# Redesigning a nanobody against a Lactococcus iron chaperone

The target is an iron chaperone from Lactococcus, or possibly one domain of it.

Target sequence: MTAEDYYATLDSSQDPHVLALRKLIMENAQVEELIAWSMPTFKLKATGKNFLSIKATKKFVSLYIFQDKGGDSVQQEIIFDTFKDYAPSTGGGGQMITVRFDYKKNLPEQLLKDFIQFQVKAVTEK

Starting nanobody, with residues numbered sequentially along the chain: EVQLVESGGGVVQPGGSLRLSCVASRIFSRKYFNAWYRQTPGNQRDWLATIWNPDVKLYADSVKGRFTVSRDNAKNTVYLQMNSLRPEDTALYYCRDSGTKYWGQGTLVTVSS

The predicted pose of the binder on its target:
């Protein structure tokens, strides 16, 4: 399965949000797109590590935000605060934060653009 | 341990402006995030803005276009410029630095006619 095969499975209720989210990621970060865990996964070219993944469900699209080494506790709080209205949760022992965007609500495109740029700097500067 | 002191609060008319300051004992320009929050009685603190590196700033929708976060590393100070203030902006305002888990006492902003 290629990433294009995945996006070809989307229906008209999913397309606007999922494709907009993909575009925001590709435009605001230097990434390689691949399929991992049966979903589009973006590796950041500067680190060679997983940076973001997206998963289309019937009612919302999920953005998975990868953390290094169980994450920075303050960075996790900032992400939770930034996306508090988008059902944030943790997974993978704190290595991953999920945020969710309901197809019936506007995608917060400016917030996402700003966050992706912020996250690139947060994970590449040491 | 990083210590944070908020200041610049006061009483202001609707439509007015205030600039809040947050002085830290140490700010490291590359590794540290600074954020502003506010709190009304009986409620959780609301995130308002984050600055990481002078070029990257994030804002909550409720304040975008009215509030501006900035940082002066030479003075170890983070600012929140608040314009077009409304009565619902009345709150105790806190800053946060990634180098500390503790909250300061905050600075009170009252917006009333």
């Amino acid at each position: 399965m290629t990433a294009e095969d995945y996006y070809a499975t989307l229906d008209s209720s999913q397309d606007p949000h999922v494709l907009a989210l993909r575009k925001l990621i590709m435009e605001n970060a230097q990434v390689e797109e691949l399929i991992a865990w049966s979903m589009p996964t973006f590796k950041l070219k500067a680190t060679g590590k997983n940076f973001l993944s997206i998963k289309a469900t019937k009612k919302f699209v999920s953005l998975y935000i990868f953390q290094d080494k169980g994450g920075d506790s303050v960075q996790q709080e900032i992400i939770f605060d930034t996306f508090k209205d988008y059902a944030p949760s943790t997974g993978g022992g704190g290595q991953m934060i999920t945020v969710r965007f309901d197809y019936k609500k506007n995608l917060p495109e400016q917030l996402l653009k700003d966050f992706i740029q912020f996250q690139v700097k947060a994970v590449t500067e040491k | 341990e990083v210590q944070l002191v908020e200041s610049g609060g006061g009483v202001v008319q609707p439509g007015g402006s205030l600039r809040l300051s947050c002085v830290a004992s140490r700010i490291f320009s590359r590794k540290y995030f600074n954020a502003w929050y506010r709190q009304t009685p009986g409620n959780q603190r609301d995130w308002l803005a984050t600055i990481w590196n002078p070029d990257v700033k994030l804002y909550a929708d409720s304040v975008k276009g009215r509030f501006t976060v900035s940082r002066d590393n030479a003075k170890n100070t983070v600012y929140l410029q608040m314009n077009s203030l409304r009565p619902e902006d009345t709150a105790l305002y806190y800053c946060r630095d990634s180098g500390t888990k503790y909250w300061g006492q905050g600075t009170l902003v009252t917006v009333s006619s």

Every structure and outcome described here was predicted by computer, and none was measured in a laboratory.

## Round 1: Lys31→Tyr + Trp52→Asp

Making Lys31→Tyr + Trp52→Asp in the starting design gave a predicted loss. In the parent, Lys31 of CDR1 touched the target's Lys126, and Trp52 of CDR2 rested against the target's Phe118. The variant could not be placed reliably. A charged aspartate is a poor partner for an aromatic face, but either change could have been responsible.

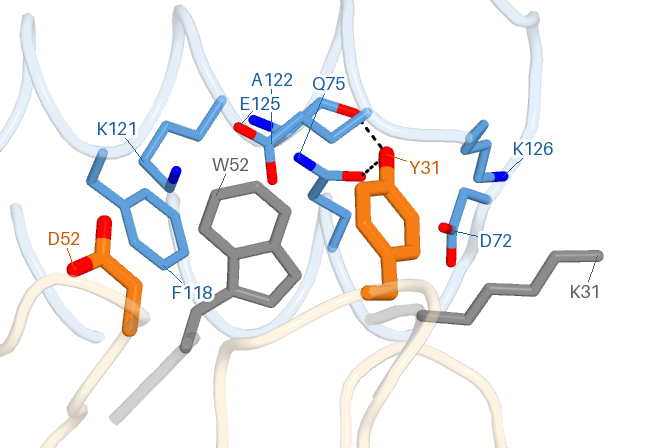
Lys31→Tyr + Trp52→Asp near the target's Phe118 and Lys126, with old side chains in gray, new ones in orange and target residues in blue. In every panel, a dashed line is a polar contact in that particular model; the text follows the consensus of the predictions, so the two can differ.

## Round 2: Phe33→Ile + Arg96→Tyr

Phe33→Ile + Arg96→Tyr led to a predicted loss. The parent's Phe33, in CDR1, lay against the target's Gln75, Ile78 and Phe118, while Arg96 of CDR3 formed a salt bridge with the target's Glu77. Isoleucine has less reach than phenylalanine and tyrosine has no positive charge, so both contacts may have suffered. No dependable complex emerged to show which did.

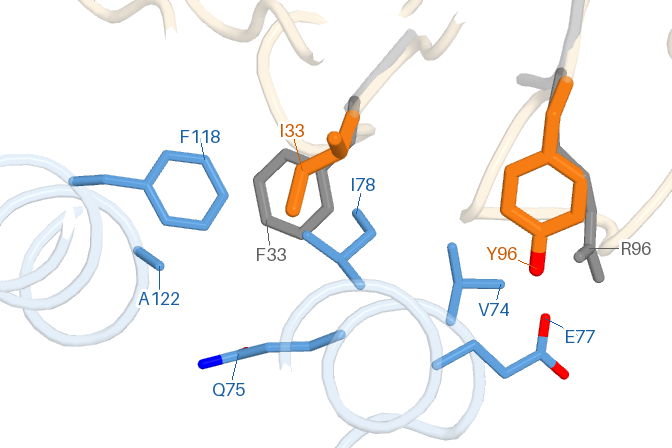
Phe33→Ile + Arg96→Tyr laid onto the parent's pose, near the target's Gln75, Glu77, Ile78 and Phe118.

## Round 3: Lys57→Ser + Arg96→Asn

The result of Lys57→Ser + Arg96→Asn was a predicted loss. Lys57 in CDR2 had only grazed the target's Asp114, which made removal of the salt bridge from Arg96 to the target's Glu77 the likelier cause. Asparagine is both shorter than arginine and neutral. The variant's position on the target was uncertain.

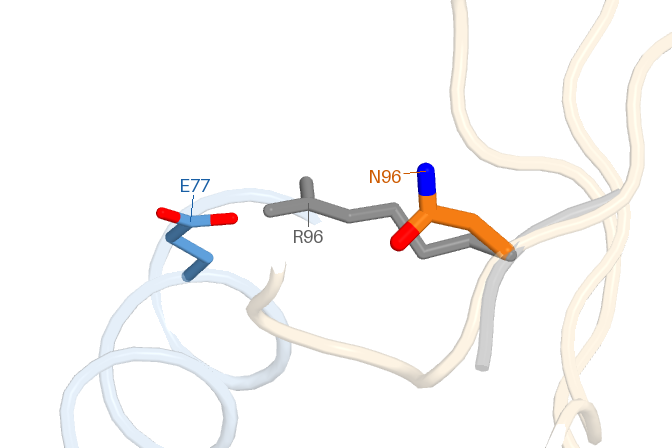
Arg96→Asn laid onto the parent's pose beside the target's Glu77.

## Round 4: Trp52→Ser

Trp52→Ser alone brought a predicted loss. It replaced the large ring lying on the target's Phe118 with a small polar group, and the model found no convincing arrangement for the complex. This particular parent apparently relied on that packing.

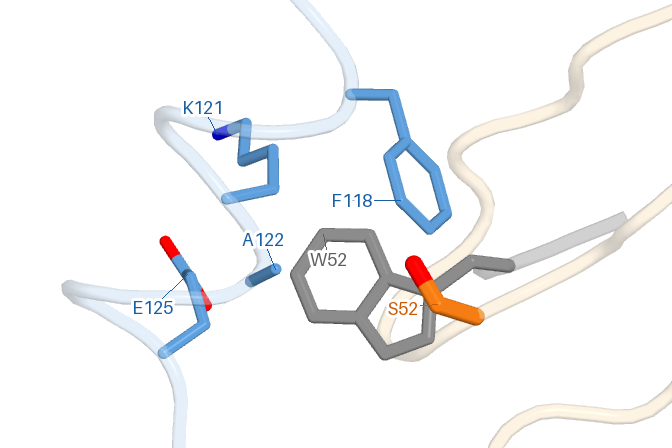
Trp52→Ser near the target's Phe118, Lys121, Ala122 and Glu125.

## Round 5: Arg96→Asn + Ser98→Arg

A predicted loss followed Arg96→Asn + Ser98→Arg. In the parent's CDR3, Arg96 paired with the target's Glu77, and Ser98 just brushed the target's Val74. Moving the positive charge along the loop did not yield a reliable complex, perhaps because the charge had to sit in a specific place.

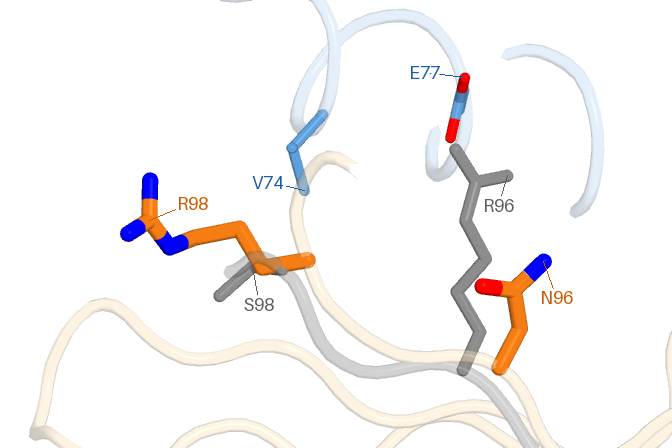
Arg96→Asn + Ser98→Arg near the target's Val74 and Glu77.

## Round 6: Trp52→Arg + Leu58→Lys

Trp52→Arg + Leu58→Lys registered a predicted loss. Both original CDR2 residues touched the target's Phe118, and Leu58 also met the target's Asp114. A lysine might in principle pair with that aspartate, but no trustworthy placement was found. Charged groups were probably poor substitutes for the nonpolar cover over Phe118.

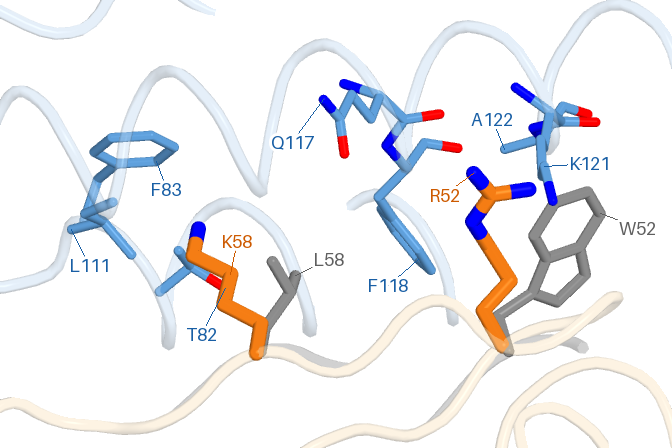
Trp52→Arg + Leu58→Lys laid onto the parent's pose, near the target's Leu111, Phe118 and Lys121.

## Round 7: Trp52→Tyr + Leu58→Arg

With Trp52→Tyr + Leu58→Arg, the outcome was a predicted loss. Tyrosine kept an aromatic ring where tryptophan had met the target's Phe118, yet the complex was still poorly defined. Suspicion therefore fell on the long, charged arginine replacing leucine against that same ring, although neither change was tested alone.

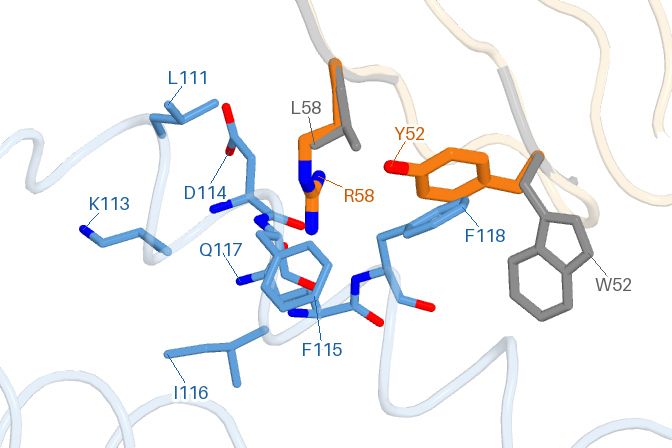
Trp52→Tyr + Leu58→Arg laid onto the parent's pose, near the target's Asp114, Phe115 and Phe118.

## Round 8: Ser98→Tyr

Ser98→Tyr produced a large predicted gain. Serine had hardly reached the target's Val74, whereas tyrosine lay along the target's Val74, Glu77, Ile78 and Asp81 and formed a hydrogen bond with Asp81. A flat ring with a polar tip seemed well matched to this helical stretch of nonpolar and acidic residues.

Elsewhere, the nanobody's Leu58 picked up the target's Phe115, and its Thr50 lost touch with the target's Ile78. This variant became the parent.

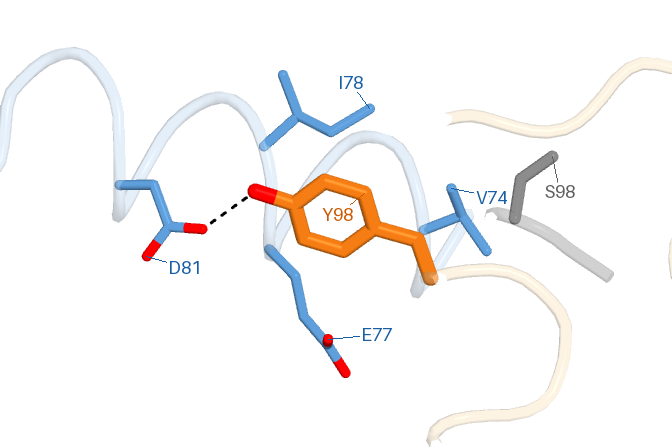
Ser98→Tyr beside the target's Val74, Glu77, Ile78 and Asp81.

## Round 9: Tyr98→Trp

Tyr98→Trp caused a large predicted loss, and the variant had no reliable placement. Tryptophan is wider than tyrosine and lacks the hydroxyl suited to bonding with the target's Asp81. The site apparently needed a particular shape and polarity, which extra bulk did not supply. The parent kept Tyr98.

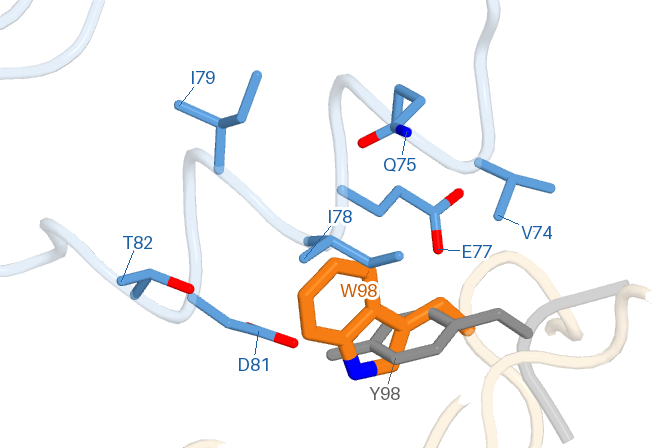
Tyr98→Trp laid onto the parent's pose, near the target's Val74, Glu77, Ile78 and Asp81.

## Round 10: Phe33→Tyr + Trp52→Ser

Phe33→Tyr + Trp52→Ser delivered a predicted gain. Tyr33 preserved the phenylalanine's packing on the target's Val74, Ile78 and Phe118 and added a hydrogen bond to the target's Gln75. Ser52 still touched the target's Phe118, but gave up the tryptophan's reach to Lys121, Ala122 and Glu125.

The same serine had been unfavorable in round 4. Tyr98, Tyr33 or both may have made the tryptophan dispensable, illustrating how a change can depend on its background. Credit could not be divided within the pair, and both changes passed into the new parent.

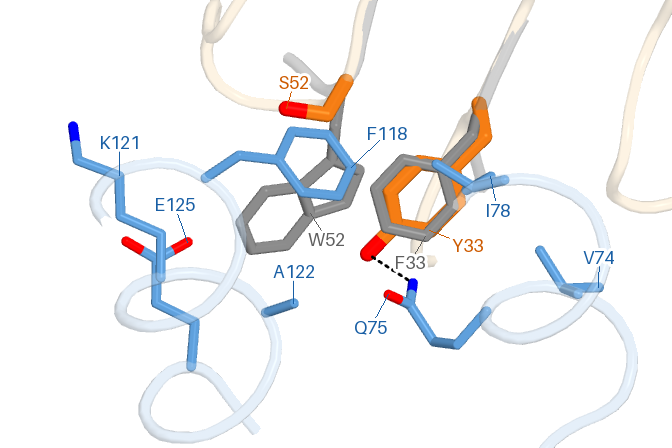
Phe33→Tyr + Trp52→Ser near the target's Val74, Gln75, Ile78 and Phe118.

## Round 11: Tyr98→Phe

Removing a hydroxyl through Tyr98→Phe meant a predicted loss. The ring still lay on the target's Val74, Glu77 and Ile78, but both the hydrogen bond and the packing with Asp81 disappeared. A new contact between the nanobody's Lys64 and the target's Gln110 did not compensate. This clean comparison suggested that the hydroxyl contributed in its own right, and Tyr98 stayed.

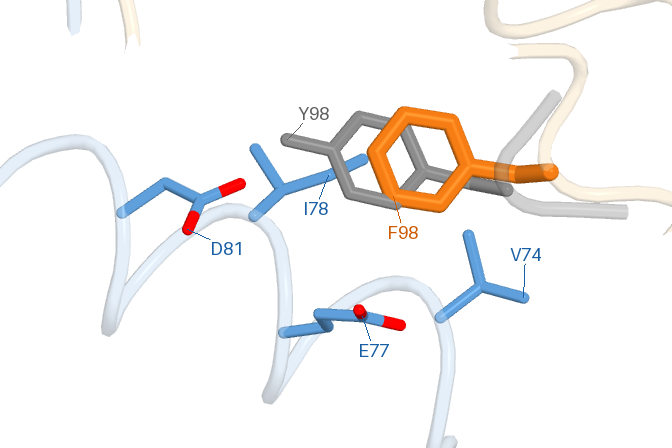
Tyr98→Phe beside the target's Val74, Glu77, Ile78 and Asp81.

## Round 12: Pro54→Glu + Val56→Leu

A predicted gain came from Pro54→Glu + Val56→Leu, both in CDR2. Leu56 touched the target's Phe118 and Lys121, as valine had. Pro54 had only skimmed the target's Glu125, and Glu54 now put a like charge near it, which would ordinarily be unfavorable. Meanwhile, the nanobody's Asn53 gained a hydrogen bond to Glu125.

The longer leucine may have fitted more snugly, or removing proline may have let the loop adjust, but the contacts did not settle the cause. Both changes were carried forward.

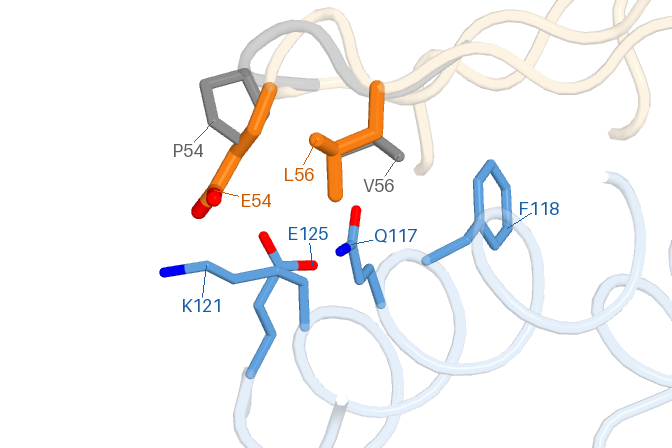
Pro54→Glu + Val56→Leu near the target's Phe118, Lys121 and Glu125.

## Round 13: Glu54→Asp

Glu54→Asp was essentially neutral in the prediction. The shorter acid remained near the target's Glu125. The nanobody's Asn53 lost its hydrogen bond to that residue, while its Lys31 gained contact with the target's Lys126. Neither the acid's length nor the Asn53 bond appeared decisive, and the parent retained Glu54.

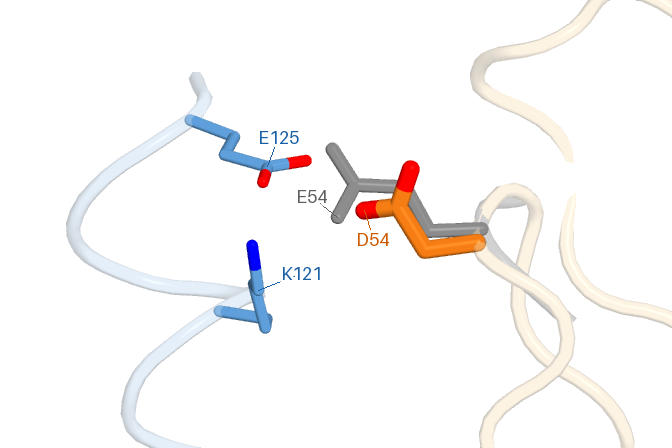
Glu54→Asp near the target's Lys121 and Glu125.

## Round 14: Lys31→Asn + Arg96→Glu

Lys31→Asn + Arg96→Glu ended in a large predicted loss. In this parent, Lys31 formed a salt bridge with the target's Asp72 and touched its Val74, while Arg96 paired with its Glu77. The changes neutralized one positive charge and reversed the other. Lost attraction and new repulsion along this acidic stretch plausibly explained why no credible complex was found.

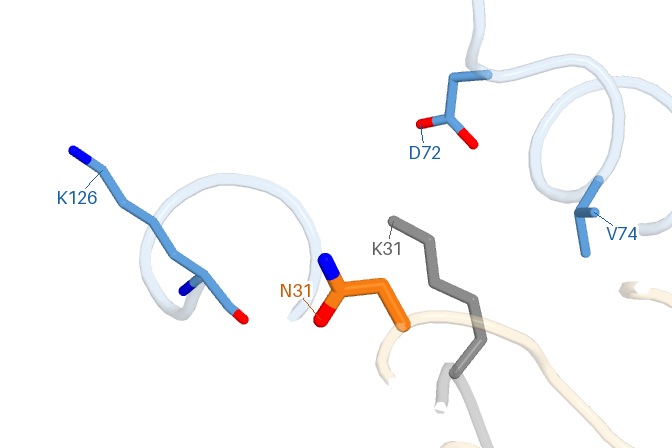
Lys31→Asn near the target's Asp72, Val74 and Lys126.

## Round 15: Leu56→Glu + Leu58→Gln

The prediction for Leu56→Glu + Leu58→Gln was a large loss. The parent's Leu56 lay on the target's Phe118 and Lys121, and its Leu58 nestled among the target's Thr82, Asp114, Phe115 and Phe118. The variant could not be positioned with confidence. Polar side chains are costly to strip of water, which probably made them ill suited to this aromatic patch.

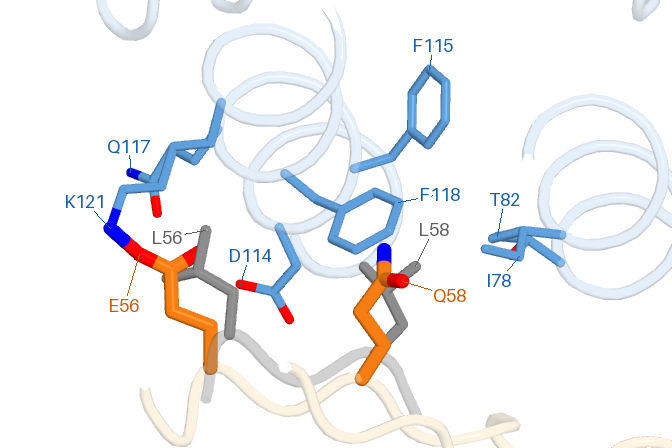
Leu56→Glu + Leu58→Gln near the target's Thr82, Phe115, Phe118 and Lys121.

## Round 16: Glu54→His + Arg96→His

Glu54→His + Arg96→His resulted in a predicted loss. His54 touched the target's Glu125 without the like-charge conflict, but His96 offered the target's Glu77 only a hydrogen bond in place of a salt bridge. The nanobody's Tyr33, Asn53 and Tyr98 also lost their respective links to the target's Gln75, Glu125 and Val74. Histidine is mostly uncharged at neutral pH, so weaker pairing with Glu77 may have outweighed any relief at position 54.

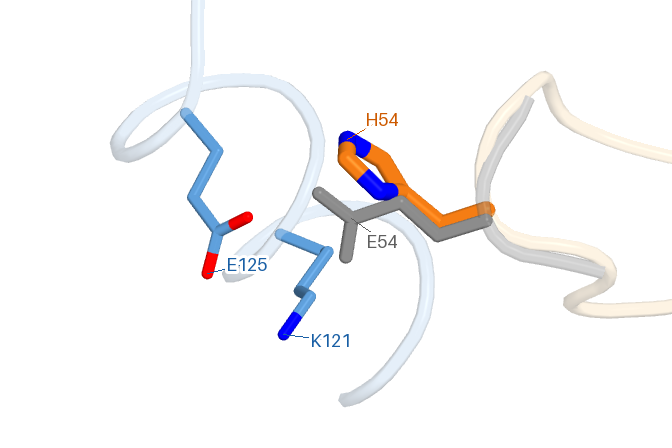
Glu54→His near the target's Lys121 and Glu125.

## Round 17: Tyr33→Phe + Leu56→Asp

Tyr33→Phe + Leu56→Asp showed a predicted loss. Phe33 held on to the target's Val74 and Ile78, but lost Phe118 and the hydrogen bond to Gln75. Asp56 kept the leucine's contacts and formed a salt bridge with the target's Lys121, while also bringing negative charge near its Glu125.

Elsewhere, the nanobody's Thr50 met the target's Ile78, and the backbone of its Gly99 bonded to the target's Glu77. Its Asn53 and Leu58 parted from the target's Glu125 and Thr82, respectively. Even with a new salt bridge, the overall trade was unfavorable.

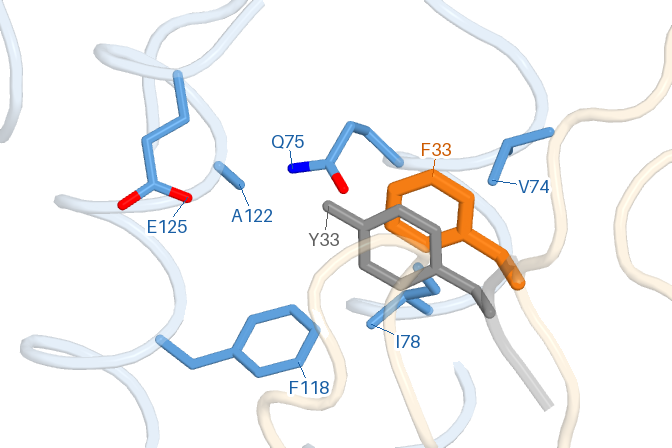
Tyr33→Phe near the target's Val74, Gln75, Ile78 and Phe118.

## Round 18: Leu58→Tyr + Arg96→Tyr

A large predicted loss accompanied Leu58→Tyr + Arg96→Tyr, and the complex was left unresolved. Tyr58 may have been too bulky for the leucine's place among the target's Thr82, Asp114, Phe115 and Phe118. Tyr96 could not reproduce the salt bridge to the target's Glu77. Either effect might have sufficed.

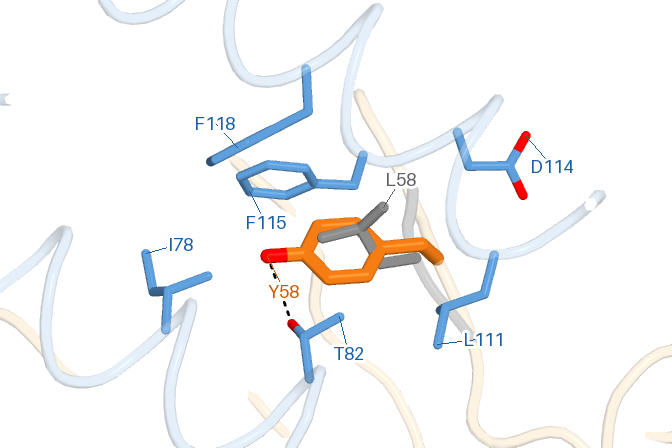
Leu58→Tyr near the target's Thr82, Asp114, Phe115 and Phe118.

## Round 19: Tyr33→Phe + Ser52→Asp

Tyr33→Phe + Ser52→Asp incurred a large predicted loss. Phe33 kept the tyrosine's packing but lacked its hydrogen bond to the target's Gln75, and Asp52 took over the serine's contact with the target's Phe118. The nanobody's Glu54 gained packing and a salt bridge with the target's Lys121, while its Asn53 let go of the target's Glu125.

These modest shifts did not fully explain the size of the loss. Holding a negative charge against Phe118 may have added to the cost of the missing hydroxyl.

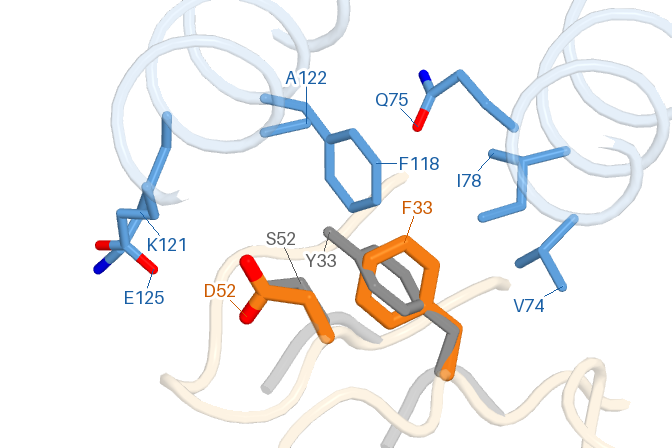
Tyr33→Phe + Ser52→Asp near the target's Gln75, Ile78, Phe118 and Lys121.

## The final design and what the target wants

The best design was the one from round 12, carrying Phe33→Tyr + Trp52→Ser + Pro54→Glu + Val56→Leu + Ser98→Tyr. It showed a large predicted gain over the start, with a confidently modelled interface.

Final sequence: EVQLVESGGGVVQPGGSLRLSCVASRIFSRKYYNAWYRQTPGNQRDWLATISNEDLKLYADSVKGRFTVSRDNAKNTVYLQMNSLRPEDTALYYCRDYGTKYWGQGTLVTVSS

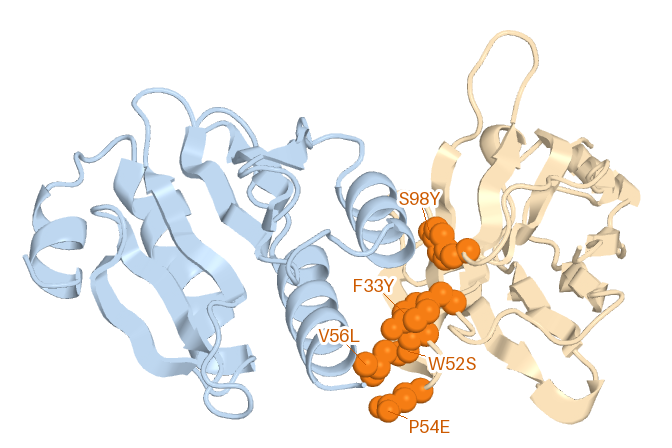
The final complex, with the target in pale blue, the nanobody in pale orange and side chains that differ from the start as orange spheres.

The predictions favored a ring with a polar tip against the target's helix from Val74 to Asp81. The clearest evidence was at nanobody position 98, where tyrosine beat serine, phenylalanine and tryptophan in single changes. Tyrosine also appeared preferable at position 33, packing on the target's Ile78 and Phe118 while bonding to Gln75, though it was never tested alone.

Around the target's Phe115 and Phe118, the predictions favored uncharged side chains: leucine at nanobody positions 56 and 58, and serine at 52 once both tyrosines were present. Position 54 accepted either acid about equally.

The favored design also met the target's charges with opposite ones. The nanobody's Lys31 and Arg96 paired with the target's Asp72 and Glu77. In the framework, Asp46 and Lys64 paired with the target's Lys84 and Asp114, while Tyr37 and Trp47 lay against its Asp81, although these framework positions were never varied.

Every variant that replaced the nanobody's Arg96 or Leu58, or put a charge at position 52 or 56, was a predicted loss. Each included another change, so the individual costs remained uncertain. On balance, the predictions favored keeping the arginine opposite Glu77, preserving both tyrosine hydroxyls and avoiding charged groups against Phe118.